The starting design is an 89-residue helical minibinder modelled against an integron integrase from Cellvibrionales. Its first, third and fifth helices rest on a mostly helical face of the target, while the start of its second helix meets the target's N-terminal tail.

Target sequence: MDDIRHHIPERPARFIDQLRYHIRSVGLSYPTEQTYVYWVKHFIYFHNKQHPKDLGARHIKAFLSHLAINRHCAVATQKVALNALIYLYRRFFGLALEDASTRFKAIAGGL

Starting design: SIIEEVAKLLFMPPKEAIKKLREMYEKGKISSNPGHLFVFAIRAVRMPPKEAEEFKKIIIDYLKEKGAEKAIKAFEKDIEEHKKINKEQ

In silico complex, binder last:
Amino acid sequence: MDDIRHHIPERPARFIDQLRYHIRSVGLSYPTEQTYVYWVKHFIYFHNKQHPKDLGARHIKAFLSHLAINRHCAVATQKVALNALIYLYRRFFGLALEDASTRFKAIAGGL
Amino acid sequence: SIIEEVAKLLFMPPKEAIKKLREMYEKGKISSNPGHLFVFAIRAVRMPPKEAEEFKKIIIDYLKEKGAEKAIKAFEKDIEEHKKINKEQ
Repeated sequence: MDDIRHHIPERPARFIDQLRYHIRSVGLSYPTEQTYVYWVKHFIYFHNKQHPKDLGARHIKAFLSHLAINRHCAVATQKVALNALIYLYRRFFGLALEDASTRFKAIAGGL
Repeated sequence: SIIEEVAKLLFMPPKEAIKKLREMYEKGKISSNPGHLFVFAIRAVRMPPKEAEEFKKIIIDYLKEKGAEKAIKAFEKDIEEHKKINKEQ
């Protein structure tokens, strides 16, 4: 109960501030907001800081594969990252994502 | 399971996450698995400074107890990477 929420402007102009505003407006918890924002930042960083609007399902698949293969992330962690990216594209951008969820079940097999 | 408990740390407030990690340490359930250390590092960089140092110390103490010096370096490297990522944008 001692987390201080990140301040955002009333009419945010920056992409991440707009995303935070949206997450808060739909009533998601602050820990969820922080987690989703982190995974979105990591996704952007992995793809050479390209704007997510120019990326799509194939880039999500590449990122999840990277988490599984190179970072050794368990399926539970991969699902968290996927949920954040699904939120970004479907809820925030309002875009369809074909096959985004198809291969996050990596060979790790952890449930 | 330990795998699910590690991922849940991402959704806990800082003091709750520290309490959970201490419980895991006392039960011998902290792991030197690279994927778990990656998640621990993510949680740590999103804490206030005092809580972040306490959280990191628990993990480093465990790794020292196990003689996992290579894992300590990897964990510290992950923290620096996550700090860079968290500051971008």

Binder F11, F38, I42 and I85 supply much of the nonpolar contact, and binder D78 and E81 pair with target R71. All structures and binding outcomes here are computed predictions, not measurements. Each round makes one or more swaps in the working design, the best binder up to that point.

Q: Binder P14, at the start of helix 2, rests against target D3. What does P14->S do?

A: The calculation strongly favors it. S14 hydrogen bonds to target D3 through both backbone and side chain, and binder R46 gains a hydrogen bond to the backbone of target P31. Serine offers an amide hydrogen and a hydroxyl that proline lacks, which probably suits the acidic tail. S14 is carried forward.

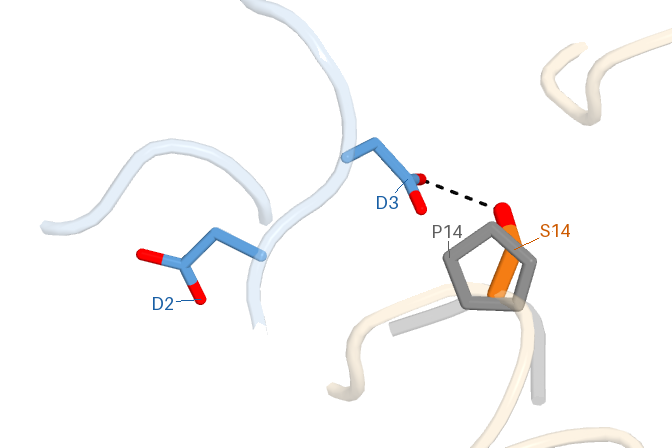
P14->S beside target D2 and D3, with the old side chain gray, the new one orange and target residues blue. Each close-up shows one of several predicted models, with close polar atoms joined by dashes; a bond that most other predictions lack is treated as absent in the text.

Q: Binder E88 touches target K41 and Y45 and forms a salt bridge with target K49, while binder Q89, at the end of the chain, lies against target R14. How do E88->Q and Q89->F fare together?

A: The pair is favored and joins the working design. Q88 hydrogen bonds to target K49, and F89 settles against target I16, K41 and I44. Covering that largely nonpolar patch with a ring is a plausible gain, though this round does not separate the swaps.

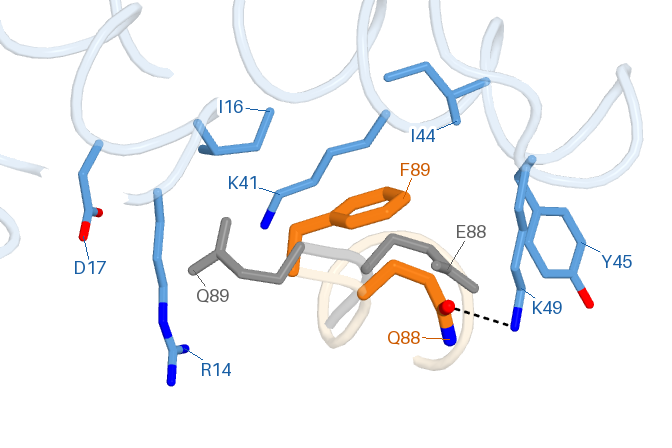
E88->Q and Q89->F among target R14, I16, K41, I44, Y45 and K49.

Q: Binder N86, in helix 5, makes a backbone hydrogen bond with target K41, and binder F89 covers target I16, K41 and I44. What follows from N86->I with F89->Q?

A: This variant is strongly disfavored and set aside. The binder shifts, neither new residue holds a steady contact, and binder Q88 loses its hydrogen bond to target K49. Losing the ring may loosen this end, but the isoleucine could also contribute.

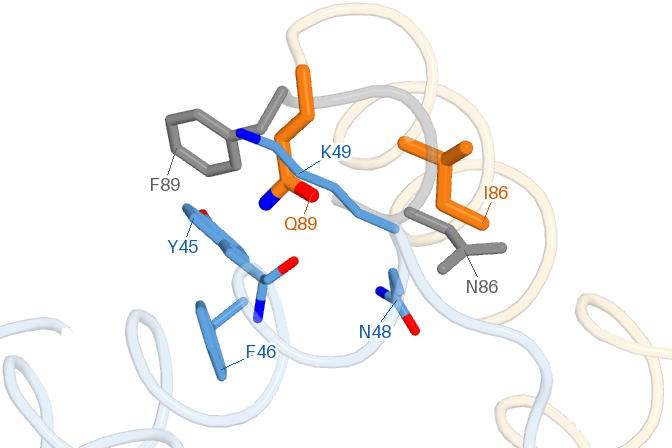
N86->I and F89->Q near target Y45, F46, N48 and K49, with the old binder laid onto the new pose.

Q: Binder R46, in helix 3, lies along target Q34 and T35 and hydrogen bonds to target T35 and the P31 backbone. What if R46->N accompanies F89->Q, which takes the ring off target I16, K41 and I44?

A: The calculation strongly disfavors the combination. Again the binder moves, both new residues lack stable partners, and the bond from binder Q88 to target K49 disappears. F89->Q is common to both shifted variants, which casts suspicion on it without isolating it.

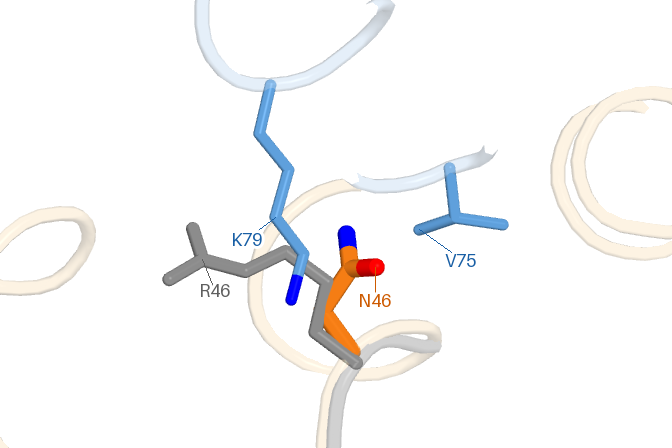
R46->N with target V75 and K79, the old binder laid onto the new pose.

Q: Binder I3, in helix 1, grazes target A74 and A76, and binder P13, in a loop, rests on target M1 and P31. How does I3->V with P13->I turn out?

A: It is heavily disfavored. The binder cannot be placed with confidence, so there are no new contacts to interpret. One possibility is that isoleucine, which branches close to the backbone, fits the loop poorly.

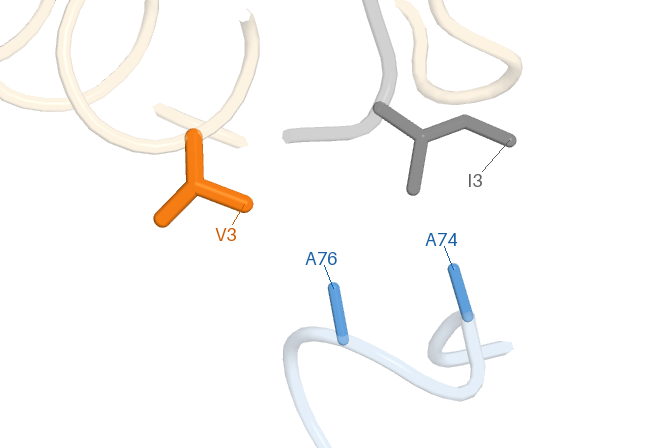
I3->V near target A74 and A76, with the variant laid onto the earlier pose.

Q: Binder F11, in helix 1, sits against target T32, T35 and V80, close to where binder R46 meets target P31, Q34 and T35. What happens with F11->K and R46->K?

A: The two lysines are strongly disfavored. The binder adopts a different pose, with K11 finding no lasting contact and K46 touching target I4. A charge is probably a poor substitute for a ring beside target V80, though either swap could be responsible.

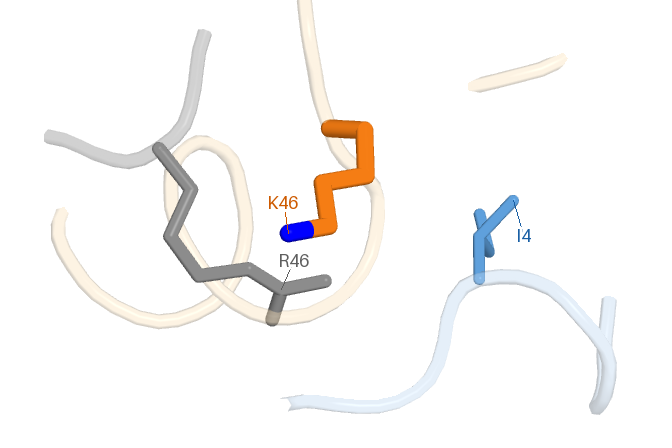
R46->K and target I4, with the old binder laid onto the new pose.

Q: Binder R46 bonds to target P31 and T35, whereas binder K84, in helix 5, only brushes target Y45. What comes of R46->G plus K84->R?

A: The calculation disfavors them by a wide margin, and no reliable pose emerges. Glycine removes the side chain and tends to destabilize helices, so it is the likelier cause, although it is not tested alone.

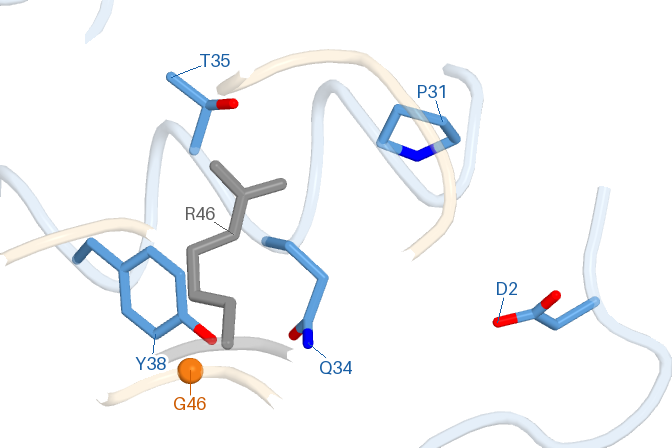
R46->G beside target P31, Q34, T35 and Y38.

Q: What does R46->K do alone, replacing the arginine that spans target P31, Q34 and T35?

A: It is strongly disfavored, so R46 stays. K46 still touches target Q34 and bonds to target T35, but misses the P31 backbone. Binder F38 also loses target H42, and binder F89 loses target I16. Positive charge is evidently not enough, and lysine may seat the helix less well.

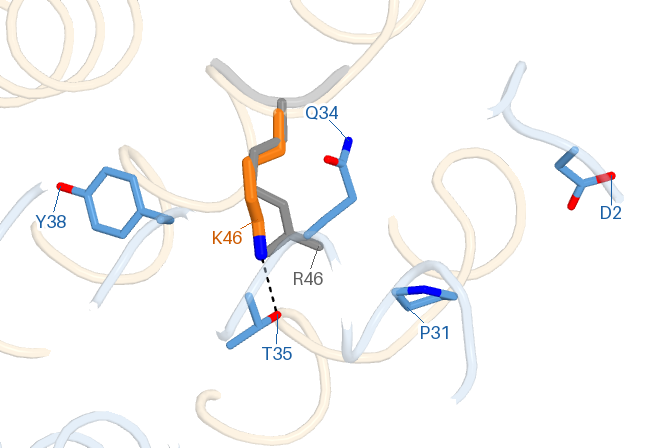
R46->K beside target P31, Q34, T35 and Y38.

Q: Binder I3 skims target A74 and A76, and binder P13 contacts target M1 and P31. What is the effect of I3->S with P13->E?

A: The calculation favors this pair, and both swaps enter the working design. S3 remains at the fringe. E13 lies against target D2 and P31 and hydrogen bonds to the backbone of target D3. That bond may outweigh repulsion from the two target aspartates, but the credit cannot be divided between the swaps.

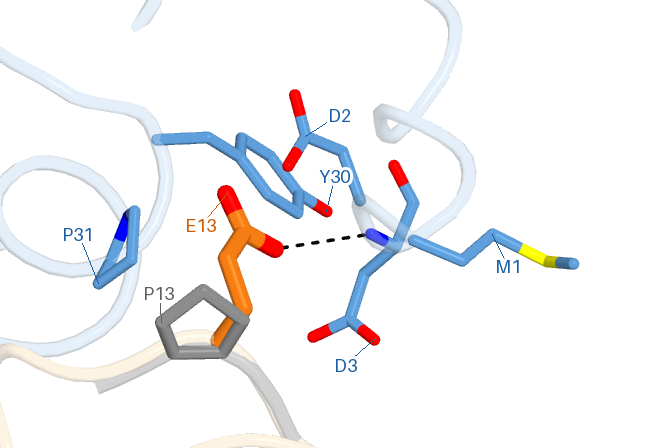
P13->E among target M1, D2, D3 and P31.

Q: Binder F38, in helix 3, nestles among target W39, H42, L67, R71 and C73. Binder I85, in helix 5, meets target Y38, K41, H42 and Y45. How do F38->D and I85->K fare?

A: Together they are strongly disfavored. D38 has only a salt bridge to target R71, K85 touches only target H42, and binder S14 and R46 lose contacts too. The charged pair probably cannot replace the nonpolar packing on these aromatic-rich surfaces.

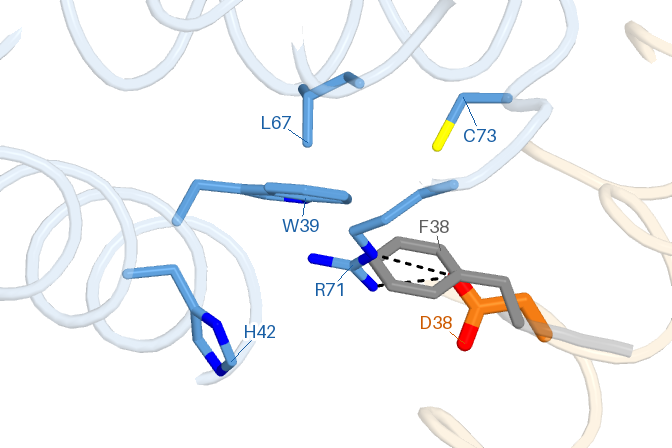
F38->D among target W39, H42, L67, R71 and C73.

Q: Binder K15, in helix 2, makes glancing contact with target M1. What does K15->V change?

A: The calculation is indifferent, and K15 is retained. Valine is just as peripheral, which likely explains the tolerance, even though binder R46 no longer lies snugly against target T35.

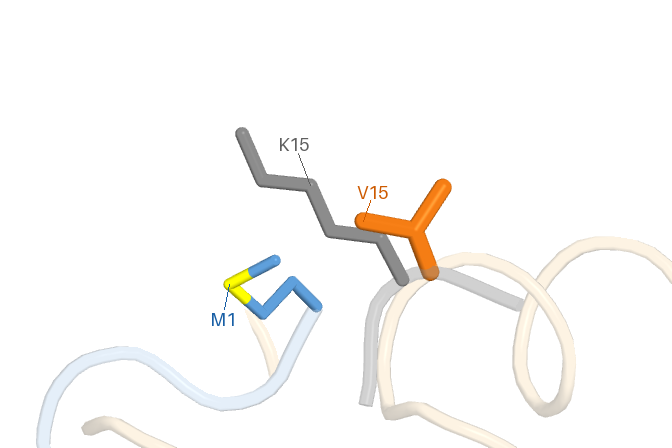
K15->V next to target M1.

Q: Binder M12, in the loop after helix 1, just reaches target P31, while binder R46 engages target P31, Q34 and T35. What about M12->N with R46->H?

A: The result is about level, and neither swap is kept. N12 stays marginal, and H46 leans on target Q34 and Y38. Binder L10 gains packing against target T35, while binder Q88 loses its backbone bond with target K41. New packing may offset the missing hydrogen bonds.

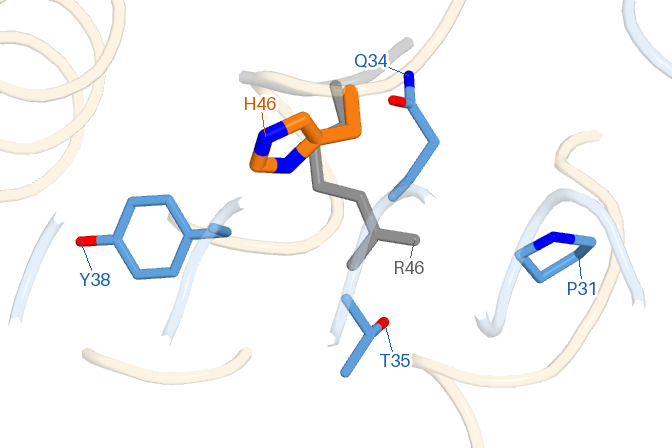
R46->H beside target P31, Q34, T35 and Y38.

Q: Binder G35, in helix 3, lightly touches target R71, H72 and C73. What happens when G35->P is paired with R46->N, at the contact with target P31, Q34 and T35?

A: The pair is neither favored nor disfavored, so the working design stands. P35 meets target H72, and N46 meets target Q34. Binder L10 and P48 gain contacts as binder S14, P34 and F38 lose some, perhaps an even trade. Arginine at 46 thus appears replaceable in some settings.

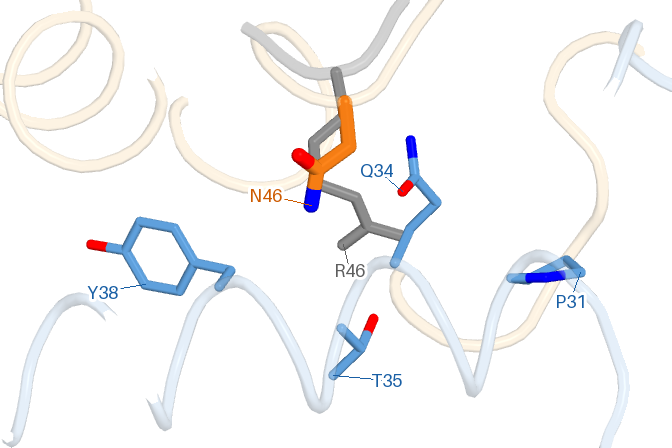
R46->N beside target P31, Q34, T35 and Y38.

Q: Binder D78, in helix 5, forms a salt bridge with target R71. How does D78->Y compare?

A: It comes out roughly even and is not adopted. The tyrosine hardly reaches target R71. Binder E81 also pairs with that arginine, which may make this bridge dispensable.

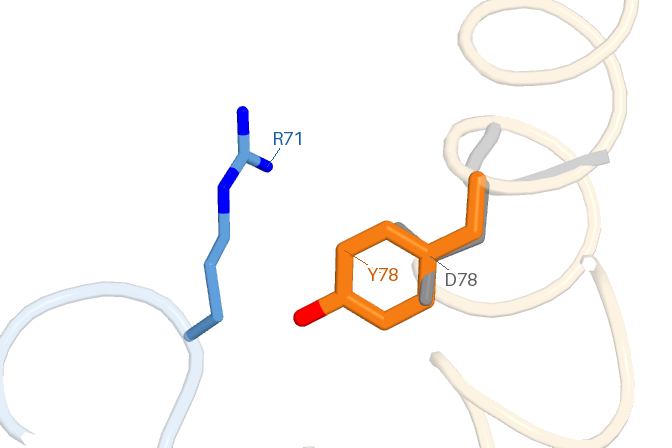
D78->Y next to target R71.

Q: Binder E13 touches target D2 and P31 and bonds to the target D3 backbone. Where does E13->W lead?

A: The swap is strongly disfavored. W13 merely grazes target I4, binder R43 loses its salt bridge to target D3, and binder R46 and F89 lose some packing. The bulky indole may not fit between the loop and the target's tail.

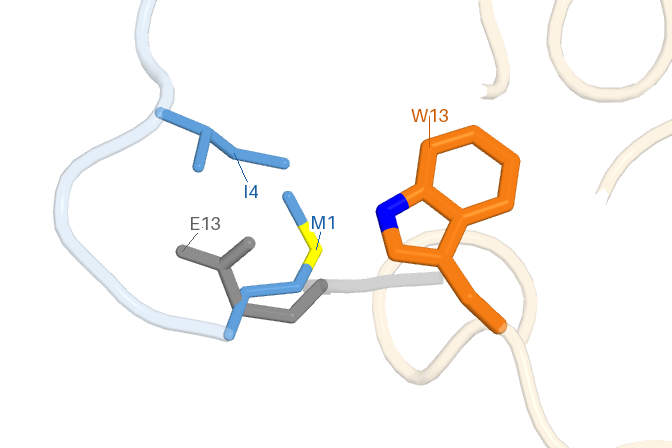
E13->W near target M1 and I4, with the old binder laid onto the new pose.

Q: Binder E4, in helix 1, brushes target A76, and binder E81, in helix 5, makes a salt bridge to target R71. What do E4->W and E81->Q bring?

A: The calculation shows no real preference, and both glutamates stay. W4 remains at the edge, while Q81 hydrogen bonds to target R71. A neutral polar partner seems adequate with binder D78 still present.

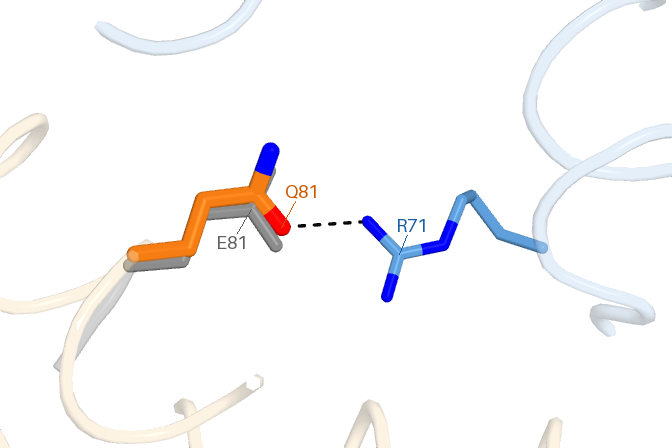
E81->Q next to target R71.

Q: What does E13->V do where the binder's loop meets target D2, D3 and P31?

A: Valine is heavily disfavored, leaving the binder without a dependable placement. The earlier variant with isoleucine here behaves similarly, suggesting that branching next to the backbone suits this loop poorly.

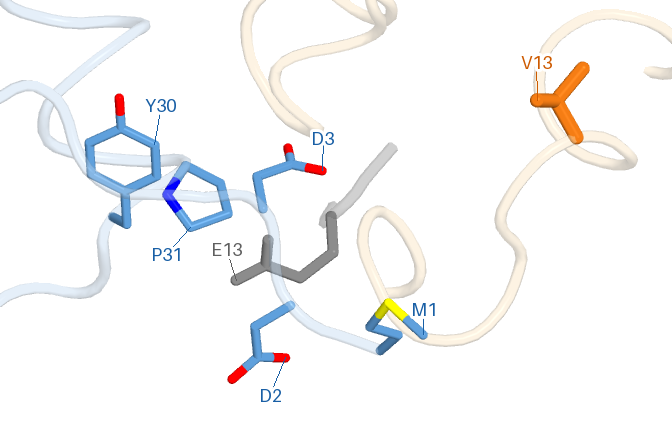
E13->V near target D2, D3 and P31, with the variant laid onto the earlier pose.

Q: How does E13->Y compare with the glutamate's hold on target D2, D3 and P31?

A: The calculation rates them about equal, and E13 remains. Y13 lies against target M1, D3 and P31, and binder N86 gains contact with target Y38. A negative charge is apparently unnecessary here, and tyrosine's smaller ring may fit where tryptophan's does not.

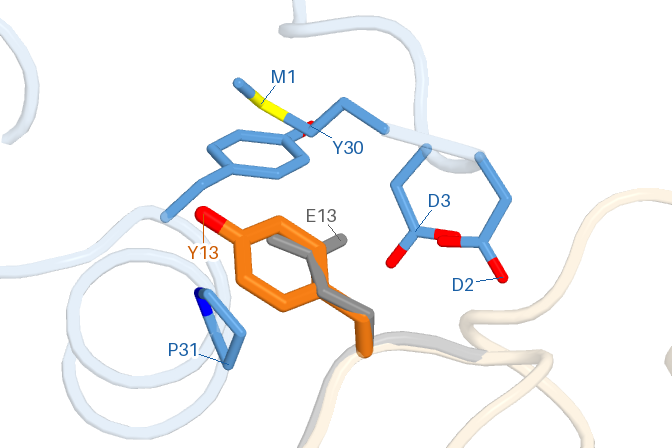
E13->Y among target M1, D2, D3 and P31.

The best design overall carries I3->S, P13->E, P14->S, E88->Q and Q89->F. The calculation strongly favors it over the start and predicts its interface with confidence.

Final design: SISEEVAKLLFMESKEAIKKLREMYEKGKISSNPGHLFVFAIRAVRMPPKEAEEFKKIIIDYLKEKGAEKAIKAFEKDIEEHKKINKQF

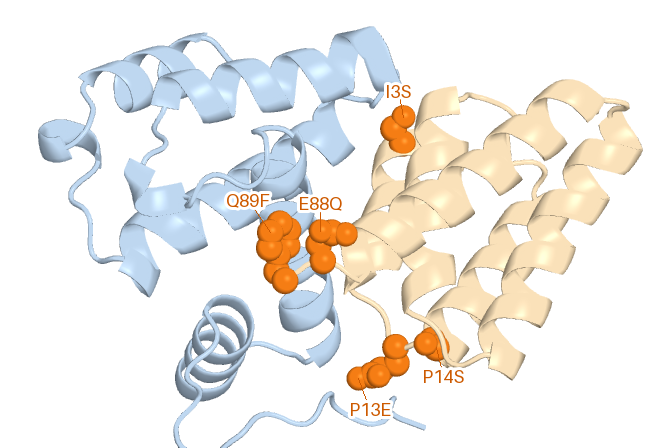
The final complex, with the target pale blue, the binder pale orange and side chains that differ from the start as orange spheres.

Against this target, the predictions favor a nonpolar core: binder F11 against target T32, T35 and V80, binder F38 and I42 around target W39, binder I85 by target Y38 and Y45, and binder F89 over target I16 and I44. Variants that put charges at binder positions 11, 38 and 85, or glutamine back at 89, are strongly disfavored, although each carries two swaps.

At the target's acidic tail, the predictions prefer serine to proline at binder position 14, the clearest single gain. Binder position 13 accepts glutamate or tyrosine, while tryptophan, valine and probably isoleucine are best avoided. Arginine is a sound choice at binder position 46, where histidine and asparagine break even only in particular pairings, and lysine and probably glycine are poor substitutes. There is more freedom at binder positions 4 and 15, and either salt bridge to target R71 can be given up at little predicted cost while the other acidic residue remains.